# Mutating a minibinder against a bacterial VOC domain-containing protein

The target is a VOC domain-containing protein from bacteria.

Target sequence: MTSPKATLKNAWPYQQDRMNLPVADLDAALPFYETTLGFQLVSRHDTLPKSATIARDGLTLGLAENGGDPEQDGCFFEVDNVVNAFAELQANGLPLEQPGFSMQQHGDVRWKVFFVVAPDGLCYCYGERQA

Starting minibinder sequence: NEEFALLIEANRVIAFAKRVLRKYKDPEFRKTAEMYLRALQEILENPDYSVEEVYEAIRELREYLMRAIEKLERRR

Co-folded model of the target and the binder:
Amino acid sequence: MTSPKATLKNAWPYQQDRMNLPVADLDAALPFYETTLGFQLVSRHDTLPKSATIARDGLTLGLAENGGDPEQDGCFFEVDNVVNAFAELQANGLPLEQPGFSMQQHGDVRWKVFFVVAPDGLCYCYGERQA
Amino acid sequence: NEEFALLIEANRVIAFAKRVLRKYKDPEFRKTAEMYLRALQEILENPDYSVEEVYEAIRELREYLMRAIEKLERRR
């Protein structure tokens, strides 16, 4: 039995800067990204403001205690296979047991998506372009 | 381009809605917010809707959420 796995192809921030995503408590936030979302910690800066750079599949994100609003920020993650992405996250501890996939039409491109809310409040969309 | 900008904004507003629905439990807020959220999601599923209709559905959900949250926070 093969463990499900997906590849992140792109990370598009809802705001301007995926290297400055707001978290209230970096130490509390990091475990979710490392264990459930499968990112690797690349570096961290422990002086104020605390920040970290994390990476996966050649893409980088930055988390920072920058005073921003997690409810208004996050990323759209394009993946190669959204069903595999959900299964991978679930195997890594994501608490949802049923996929909440929805379909979206954007121009000539159809997307299959699901959403993940991090415990720090950031919400991520995972999406796959459909044929 | 305009279609990509709408994809990002639509998913930002859906993400925002999902986050605040976990935060605020007031039944009337949840009922109305879920109504607007489902309306946007149904428009996005249907290739027959115009870019303008998508934009208006995004705007309606976003504006409702901002107005409702302000009201709910005043009651805390």

Every structure and outcome here is computed rather than measured, with each effect judged by comparing predicted interfaces.

## The first helix and the end of the second

Is mutating the binder with p.Phe4Met, p.Asn11Tyr, p.Arg19Lys and p.Arg22Ile predicted to damage binding?

It is, severely, so the starting sequence remains the working design. In that design, binder Asn11 lies against target Phe76, Phe115 and Cys125 and hydrogen-bonds to Gln104. Tyrosine may be too large for this site, but the variant cannot be placed reliably on the target, and any of the mutations could be responsible.

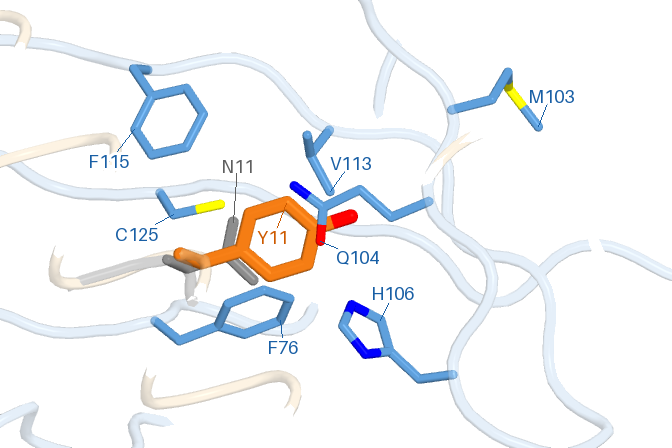
The p.Asn11Tyr mutation is overlaid on the earlier pose near target Phe76, Gln104 and Phe115, with the old side chain gray, the new one orange and target residues blue. These views use one predicted model apiece and draw its polar contacts as dashes; some don't hold up in repeat predictions, and the text doesn't count them.

Should I prioritize p.Glu45Ala when choosing which binders to make?

There is no particular reason to; predicted binding is about the same, and the mutation is not kept. Binder Glu45, on the second helix, rests against target Met103 and hydrogen-bonds through its backbone to Arg110. Alanine only grazes target Met103 and Gln104, which suggests that the glutamate's contacts are dispensable.

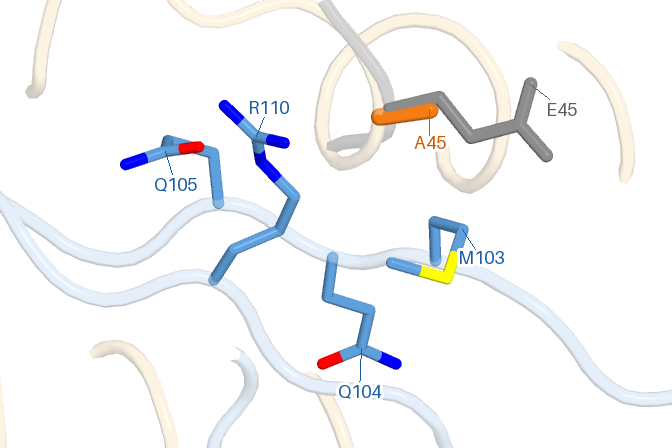
The p.Glu45Ala mutation is shown beside target Met103, Gln104 and Arg110.

Is predicted binding worse or better with p.Phe16Tyr?

Neither, and the working design stands. Binder Phe16, on the first helix, lies against the target loop residues Glu71 and Gln72. Tyrosine does the same, and its added hydroxyl finds no new partner.

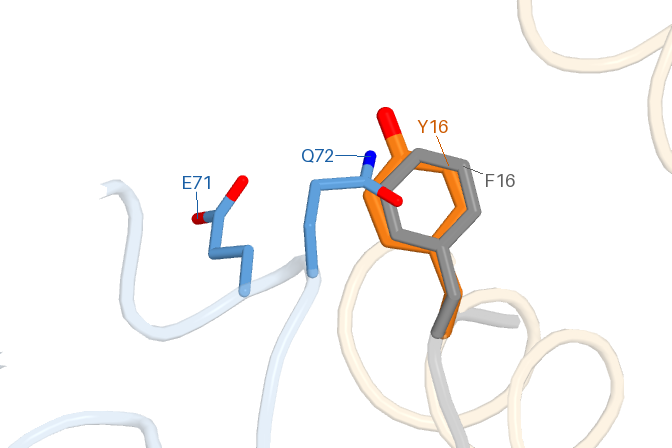
The p.Phe16Tyr mutation is shown beside target Glu71 and Gln72.

Does the variant with p.Phe4Tyr, p.Arg12Glu, p.Ala15Met and p.Glu45Arg lose predicted affinity?

Yes, a great deal, and it is discarded. Binder Ala15 normally nestles against target Tyr14, Phe115 and Cys123, while binder Arg12 hydrogen-bonds to target Gln72. Methionine could crowd the alanine's site, and the new glutamate could repel target Glu71. With no dependable model of this complex, both ideas remain guesses.

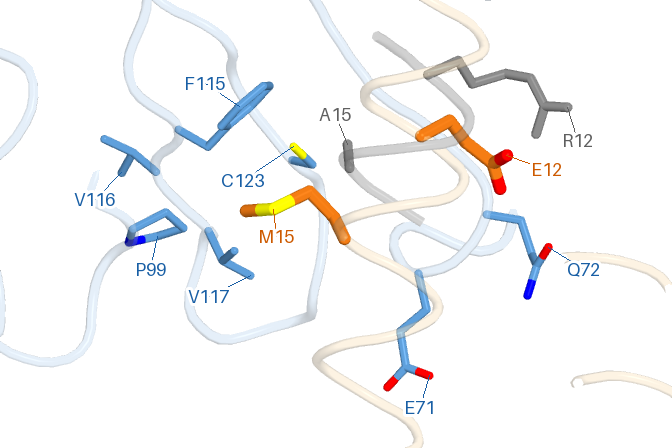
The p.Ala15Met and p.Arg12Glu mutations appear with target Glu71, Gln72, Phe115 and Cys123.

What do p.Arg12Phe, p.Val20Met, p.Glu45Tyr and p.Met66Gln together do to predicted affinity?

Nothing meaningful, and none is carried forward. Binder Phe12 still touches target Tyr14 and replaces the hydrogen bond to Gln72 with packing. Binder Met20 reaches target Glu71, binder Tyr45 keeps the glutamate's contacts, and binder position 66 loses only a faint one. The arginine's hydrogen bond appears replaceable, at least in this combination.

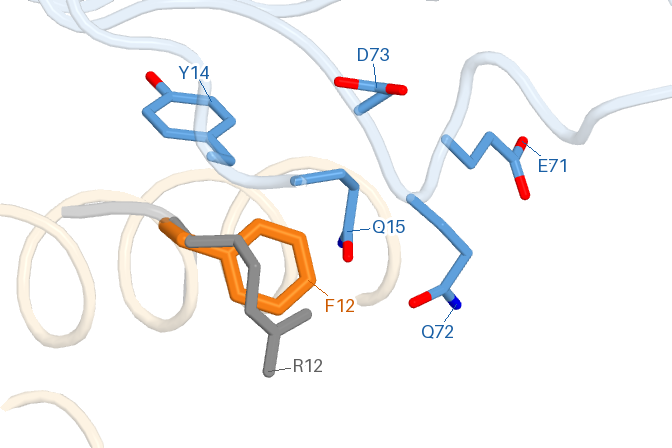
The p.Arg12Phe mutation is shown near target Tyr14 and Gln72.

Are p.Phe4Ser, p.Ala15Tyr, p.Arg22Phe and p.Lys23Arg expected to damage binding?

They are; predicted binding suffers badly, and the set is dropped. Binder Tyr15 hydrogen-bonds to the backbone of target Gly121, but neither it nor binder Lys18 now packs against target Phe115. Binder Ser4 hardly reaches target Trp12, and binder Phe22 lets go of target Val117, although binder Arg23 preserves the salt bridge to target Glu71. Lost packing along the helix plausibly outweighs the new bond.

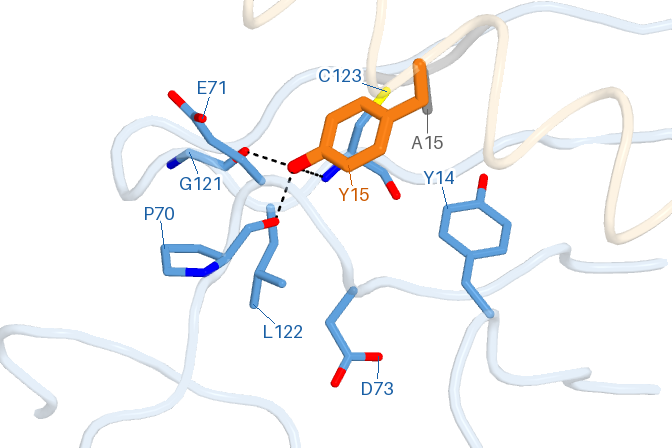
The p.Ala15Tyr mutation is shown among target Glu71, Gly121 and Cys123.

## Around the target's Gln104 to His106 strand

Should I prioritize a binder carrying p.Glu3Lys, p.Phe16Tyr, p.Leu44His and p.Glu45Asn?

No; predicted binding falls steeply, and the working design stays. Binder Leu44 normally leans on target Gln104 and forms a backbone-to-backbone hydrogen bond with Gln105. A polar histidine ring might disturb this arrangement, but the variant has no trustworthy bound structure. Since p.Phe16Tyr alone is neutral, suspicion falls on the other mutations.

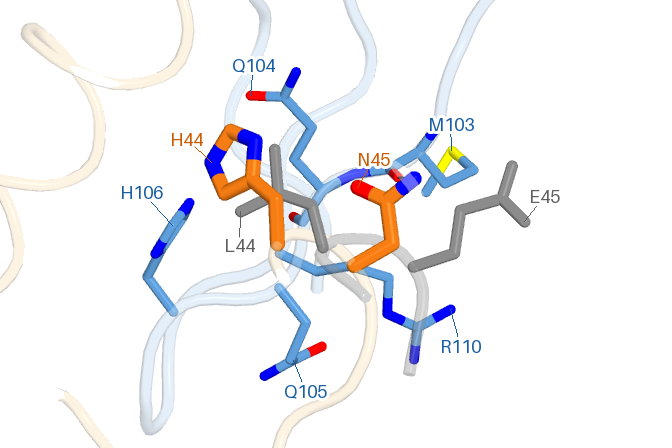
The p.Leu44His and p.Glu45Asn mutations appear with target Met103, Gln104, Gln105 and Arg110.

Is modelled binding worse or better with p.Leu44Tyr?

Much worse, so leucine stays. Tyrosine retains the contacts with target Gln104 and Gln105 and adds His106, while neighboring binder Glu45 loses target Met103 and Arg110. Similar losses are harmless with p.Glu45Ala, so the contacts do not fully explain the drop. The larger ring may fit poorly against this strand.

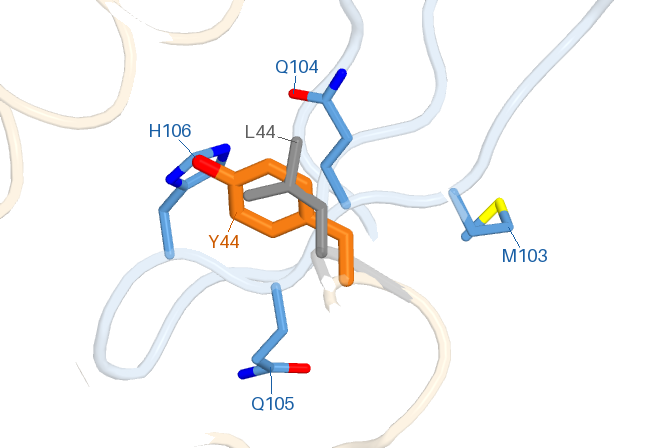
The p.Leu44Tyr mutation is shown along target Met103 to His106.

Does the variant with p.Leu7Phe, p.Arg12Gly, p.Arg22Gln and p.Met66Ser lose predicted affinity?

No, it is preserved, though the variant is not adopted. Binder Phe7 keeps leucine's contacts with target Phe76, His106 and Trp111 and adds Gln104. Binder Gly12 and Gln22 only brush target Tyr14 and Val117, respectively, and binder Glu45 again loses its partners. Either these losses matter little or the added packing offsets them.

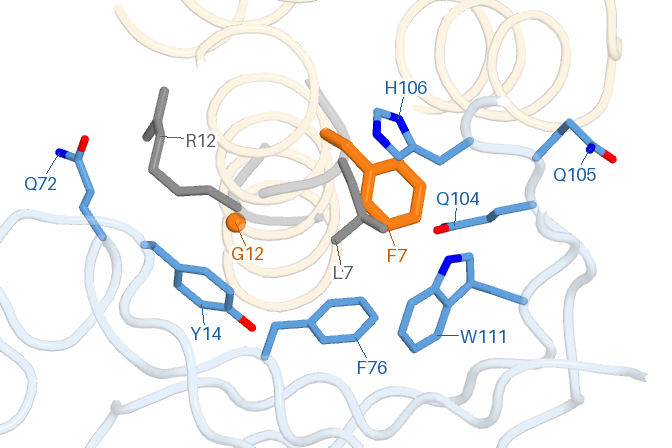
The p.Leu7Phe and p.Arg12Gly mutations appear with target Tyr14, Phe76, His106 and Trp111.

What does p.Leu7Ile do to the binder's predicted affinity?

It lowers it sharply and is rejected. Isoleucine holds on to target His106 but loses Phe76 and Trp111. Farther along the helix, binder Asn11 leaves target Phe76, and binder Lys23 loses its salt bridge. Isoleucine is as large as leucine but branches nearer the backbone, so this aromatic patch seems to select for shape as well as hydrophobicity.

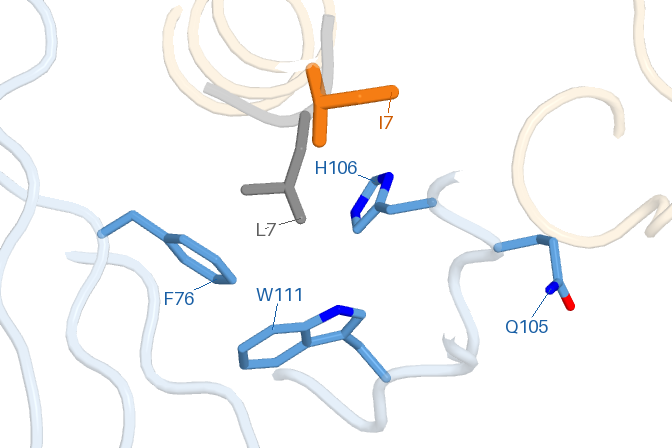
The p.Leu7Ile mutation is shown beside target Phe76, His106 and Trp111.

## The first helix near target Gly121 and Cys123

Is p.Arg19Ser predicted to damage binding?

It is not; modelled binding improves, and this variant becomes the working design. Binder Arg19 lies against target Glu71 and Gly121, whereas serine hydrogen-bonds to the Gly121 backbone. Binder Arg22 also gains a hydrogen bond to the backbone of target Val117. A short polar side chain may let this part of the helix settle more comfortably.

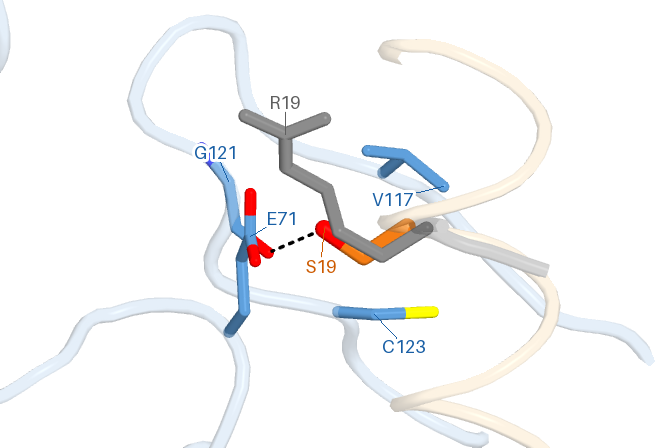
The p.Arg19Ser mutation is shown near target Glu71, Val117 and Gly121.

Should I prioritize the combination of p.Leu7Phe, p.Ala15Phe, p.Arg22Lys and p.Tyr49Ile?

No; predicted binding falls far below the working design, which stays. Binder Phe15 adds contacts with target Val117 and Tyr124, but binder Lys18 loses target Phe115 and binder Lys22 loses target Val117. Binder Ile49 also gives up tyrosine's packing and hydrogen bond with target Gln105. Bulk at position 15 may displace its neighbors, though this step does not isolate it.

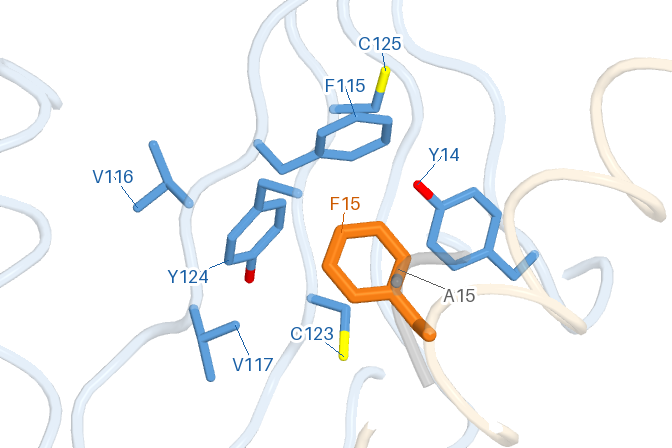
The p.Ala15Phe mutation is shown among target Tyr14, Phe115, Val117 and Cys123.

Is predicted binding worse or better with p.Lys31Arg?

Neither, so lysine is retained. This binder position lies on the second helix and makes no lasting contact with the target as either residue. The swap also conserves the positive charge.

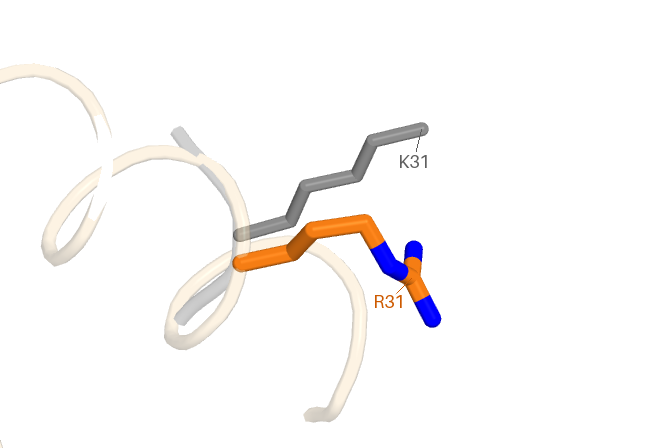
The p.Lys31Arg mutation is shown with no target residue near enough to draw.

Does the variant with p.Glu3Asp, p.Arg12Gly, p.Ala15Gly and p.Glu45Ala lose predicted affinity?

No, it gains, and all these mutations join Ser19 in the working design. Binder Asp3 packs against target His106 and Gly107, where glutamate only skims Gly107. The glycines surrender most contacts at their positions, binder Ala45 keeps the backbone bond to target Arg110, and binder Ser19 now touches target Glu71. Glycine usually destabilizes a helix, but here smaller side chains may allow a closer fit. No single mutation can take the credit.

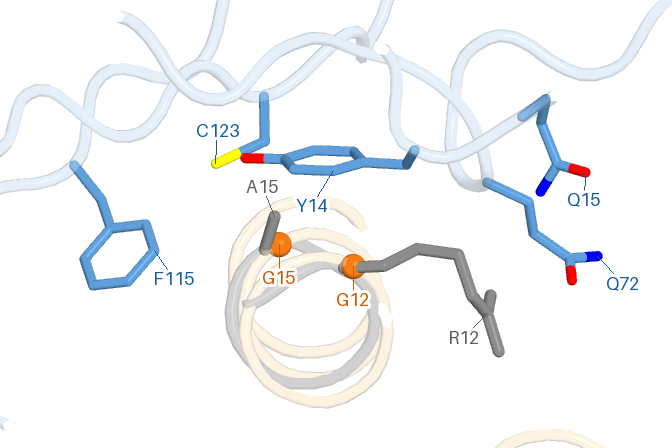
The p.Ala15Gly and p.Arg12Gly mutations appear with target Tyr14, Gln72, Phe115 and Cys123.

## The target's aromatic patch and Glu71 loop

What do p.Asn11Ser, p.Phe16Ser, p.Leu44Tyr and p.Ala45Asp do to predicted affinity?

They lower it greatly and are not kept. Binder Ser11 touches target Cys125 but loses asparagine's hold on Phe76, Phe115 and Gln104. Binder Ser16 trades ring packing for hydrogen bonds with target Glu71 and Gln72, and binder Asp45 loses the bond to target Arg110. Because p.Leu44Tyr alone is already costly in an earlier step, the others' share is uncertain.

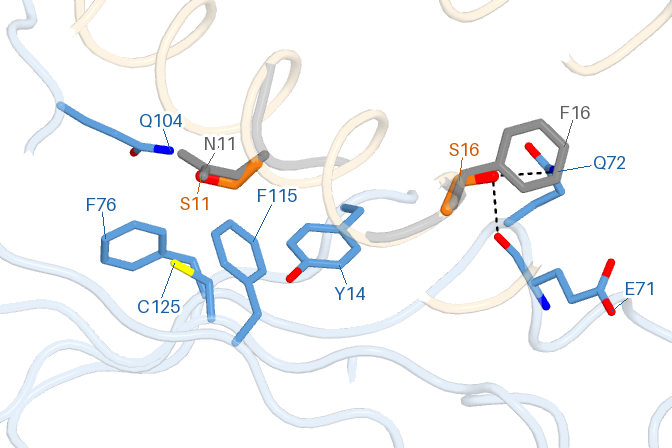
The p.Asn11Ser and p.Phe16Ser mutations appear with target Glu71, Gln72, Phe76 and Gln104.

Are p.Asp3Glu, p.Leu7Ile, p.Val20Phe and p.Ala45Glu expected to damage binding?

They are; predicted binding suffers, and the working design is unchanged. Binder Glu3 only grazes target His106 and Gly107, and binder Phe20 finds no steady partner. Binder Ile7 keeps target Phe76 this time but again misses Trp111, consistent with a poorer fit than leucine.

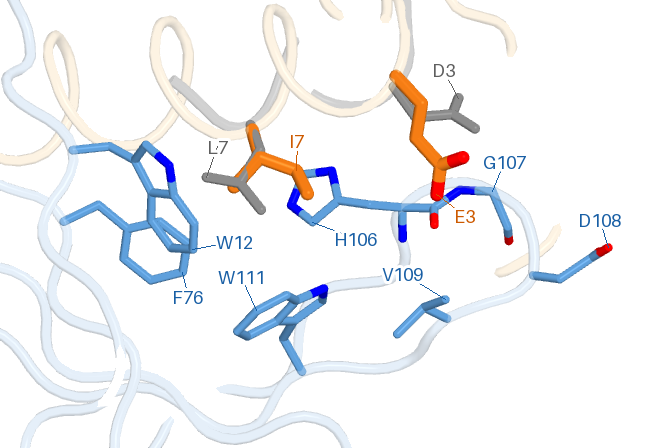
The p.Leu7Ile and p.Asp3Glu mutations appear with target Phe76, His106, Gly107 and Trp111.

Should I prioritize p.Phe16Trp?

There is no particular reason to; predicted binding holds steady, and phenylalanine stays. Tryptophan covers the same target residues, Glu71 and Gln72. Together with the tyrosine result, this suggests that the loop accepts various aromatic rings without rewarding extra size.

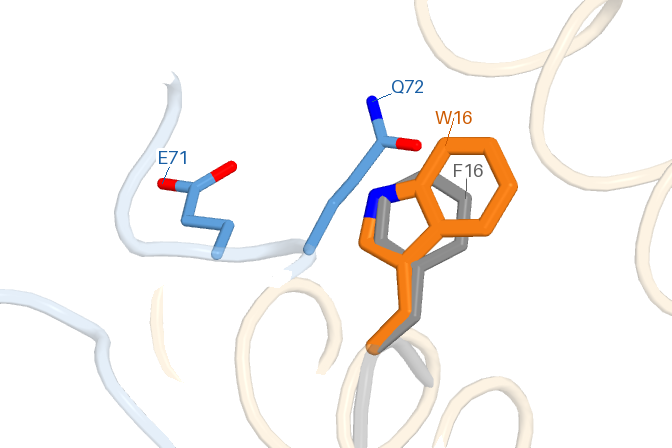
The p.Phe16Trp mutation is shown beside target Glu71 and Gln72.

Is computed binding worse or better with p.Leu7Tyr, p.Lys23Arg, p.Leu44Arg and p.Tyr49Phe?

Far worse, and the set is discarded. It puts a hydroxyl near target Phe76 and Trp111, places a charge beside Gln104, and removes the hydroxyl that probably bonds to the Gln105 backbone. Any of these could matter, but the modelled placement is too uncertain to tell.

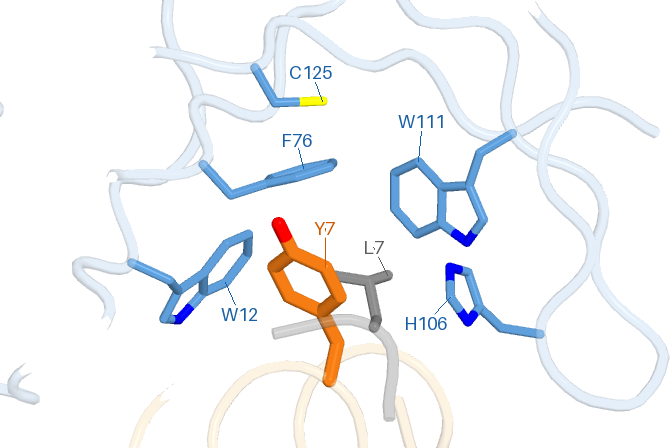
The p.Leu7Tyr mutation is shown among target Trp12, Phe76, His106 and Trp111.

Does the p.Ser19Arg variant lose predicted affinity?

Yes, by a wide margin, so serine stays. The restored arginine still touches target Glu71 and hydrogen-bonds to the Gly121 backbone, so that bond alone cannot explain serine's advantage. Distant binder Tyr49 loses its grip on target Gln105, hinting that the long side chain shifts how the whole binder sits.

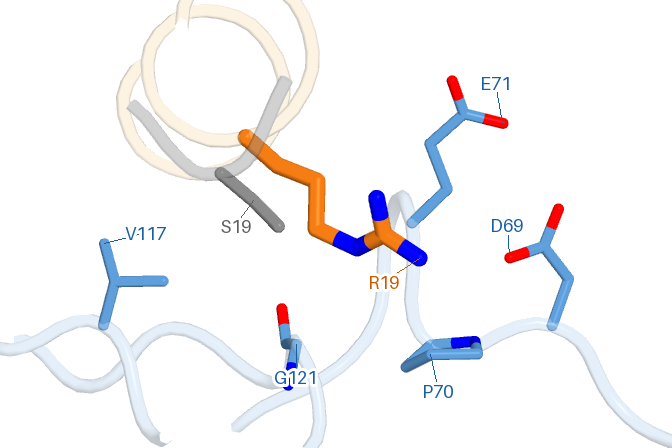
The p.Ser19Arg mutation is shown near target Glu71, Val117 and Gly121.

## The whole interface

The best design carries p.Glu3Asp, p.Arg12Gly, p.Ala15Gly, p.Arg19Ser and p.Glu45Ala, and is predicted to bind far better than the start, with a confidently modelled interface.

Final sequence: NEDFALLIEANGVIGFAKSVLRKYKDPEFRKTAEMYLRALQEILANPDYSVEEVYEAIRELREYLMRAIEKLERRR

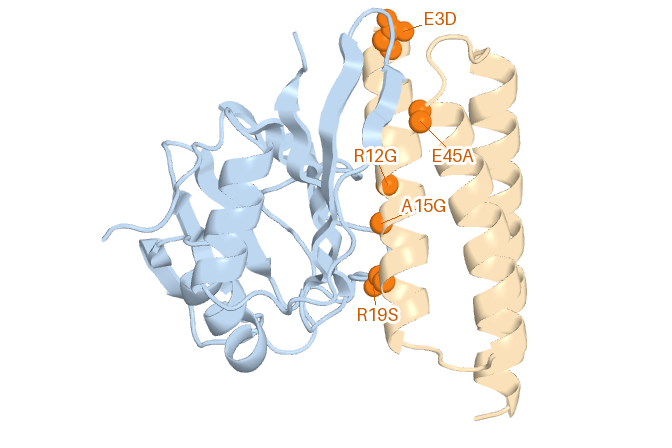
The final complex shows the target in pale blue and the binder in pale orange, with side chains that differ from the start as orange spheres.

The predictions favor a first helix that fits closely across the target's aromatic strand residues. Binder position 7 suits leucine, or possibly phenylalanine, against target Phe76, His106 and Trp111. Binder Asn11 links target Phe76, Phe115 and Gln104, although it is never mutated alone. Binder Phe4 and Ile8 cover target Trp12, while binder Ile14 and Lys18 meet target Phe115.

Farther along, the predictions favor small residues: serine at binder position 19, supported by single mutations in both directions, and glycine or alanine at 15. An aromatic ring at binder position 16 and the positive Lys23 engage target Glu71, and binder Arg22 bonds to the backbone of target Val117. Binder Leu44 and Tyr49 hold the backbone of target Gln105. Binder positions 12 and 45 tolerate varied side chains, and Asp3 is favored only as part of a group.

The clearest things to avoid in the binder, by these predictions, are isoleucine at 7, arginine at 19 and tyrosine at 44. Bulky residues at 15 and other replacements for Leu44 also look unfavorable, though that evidence comes only from combined mutations.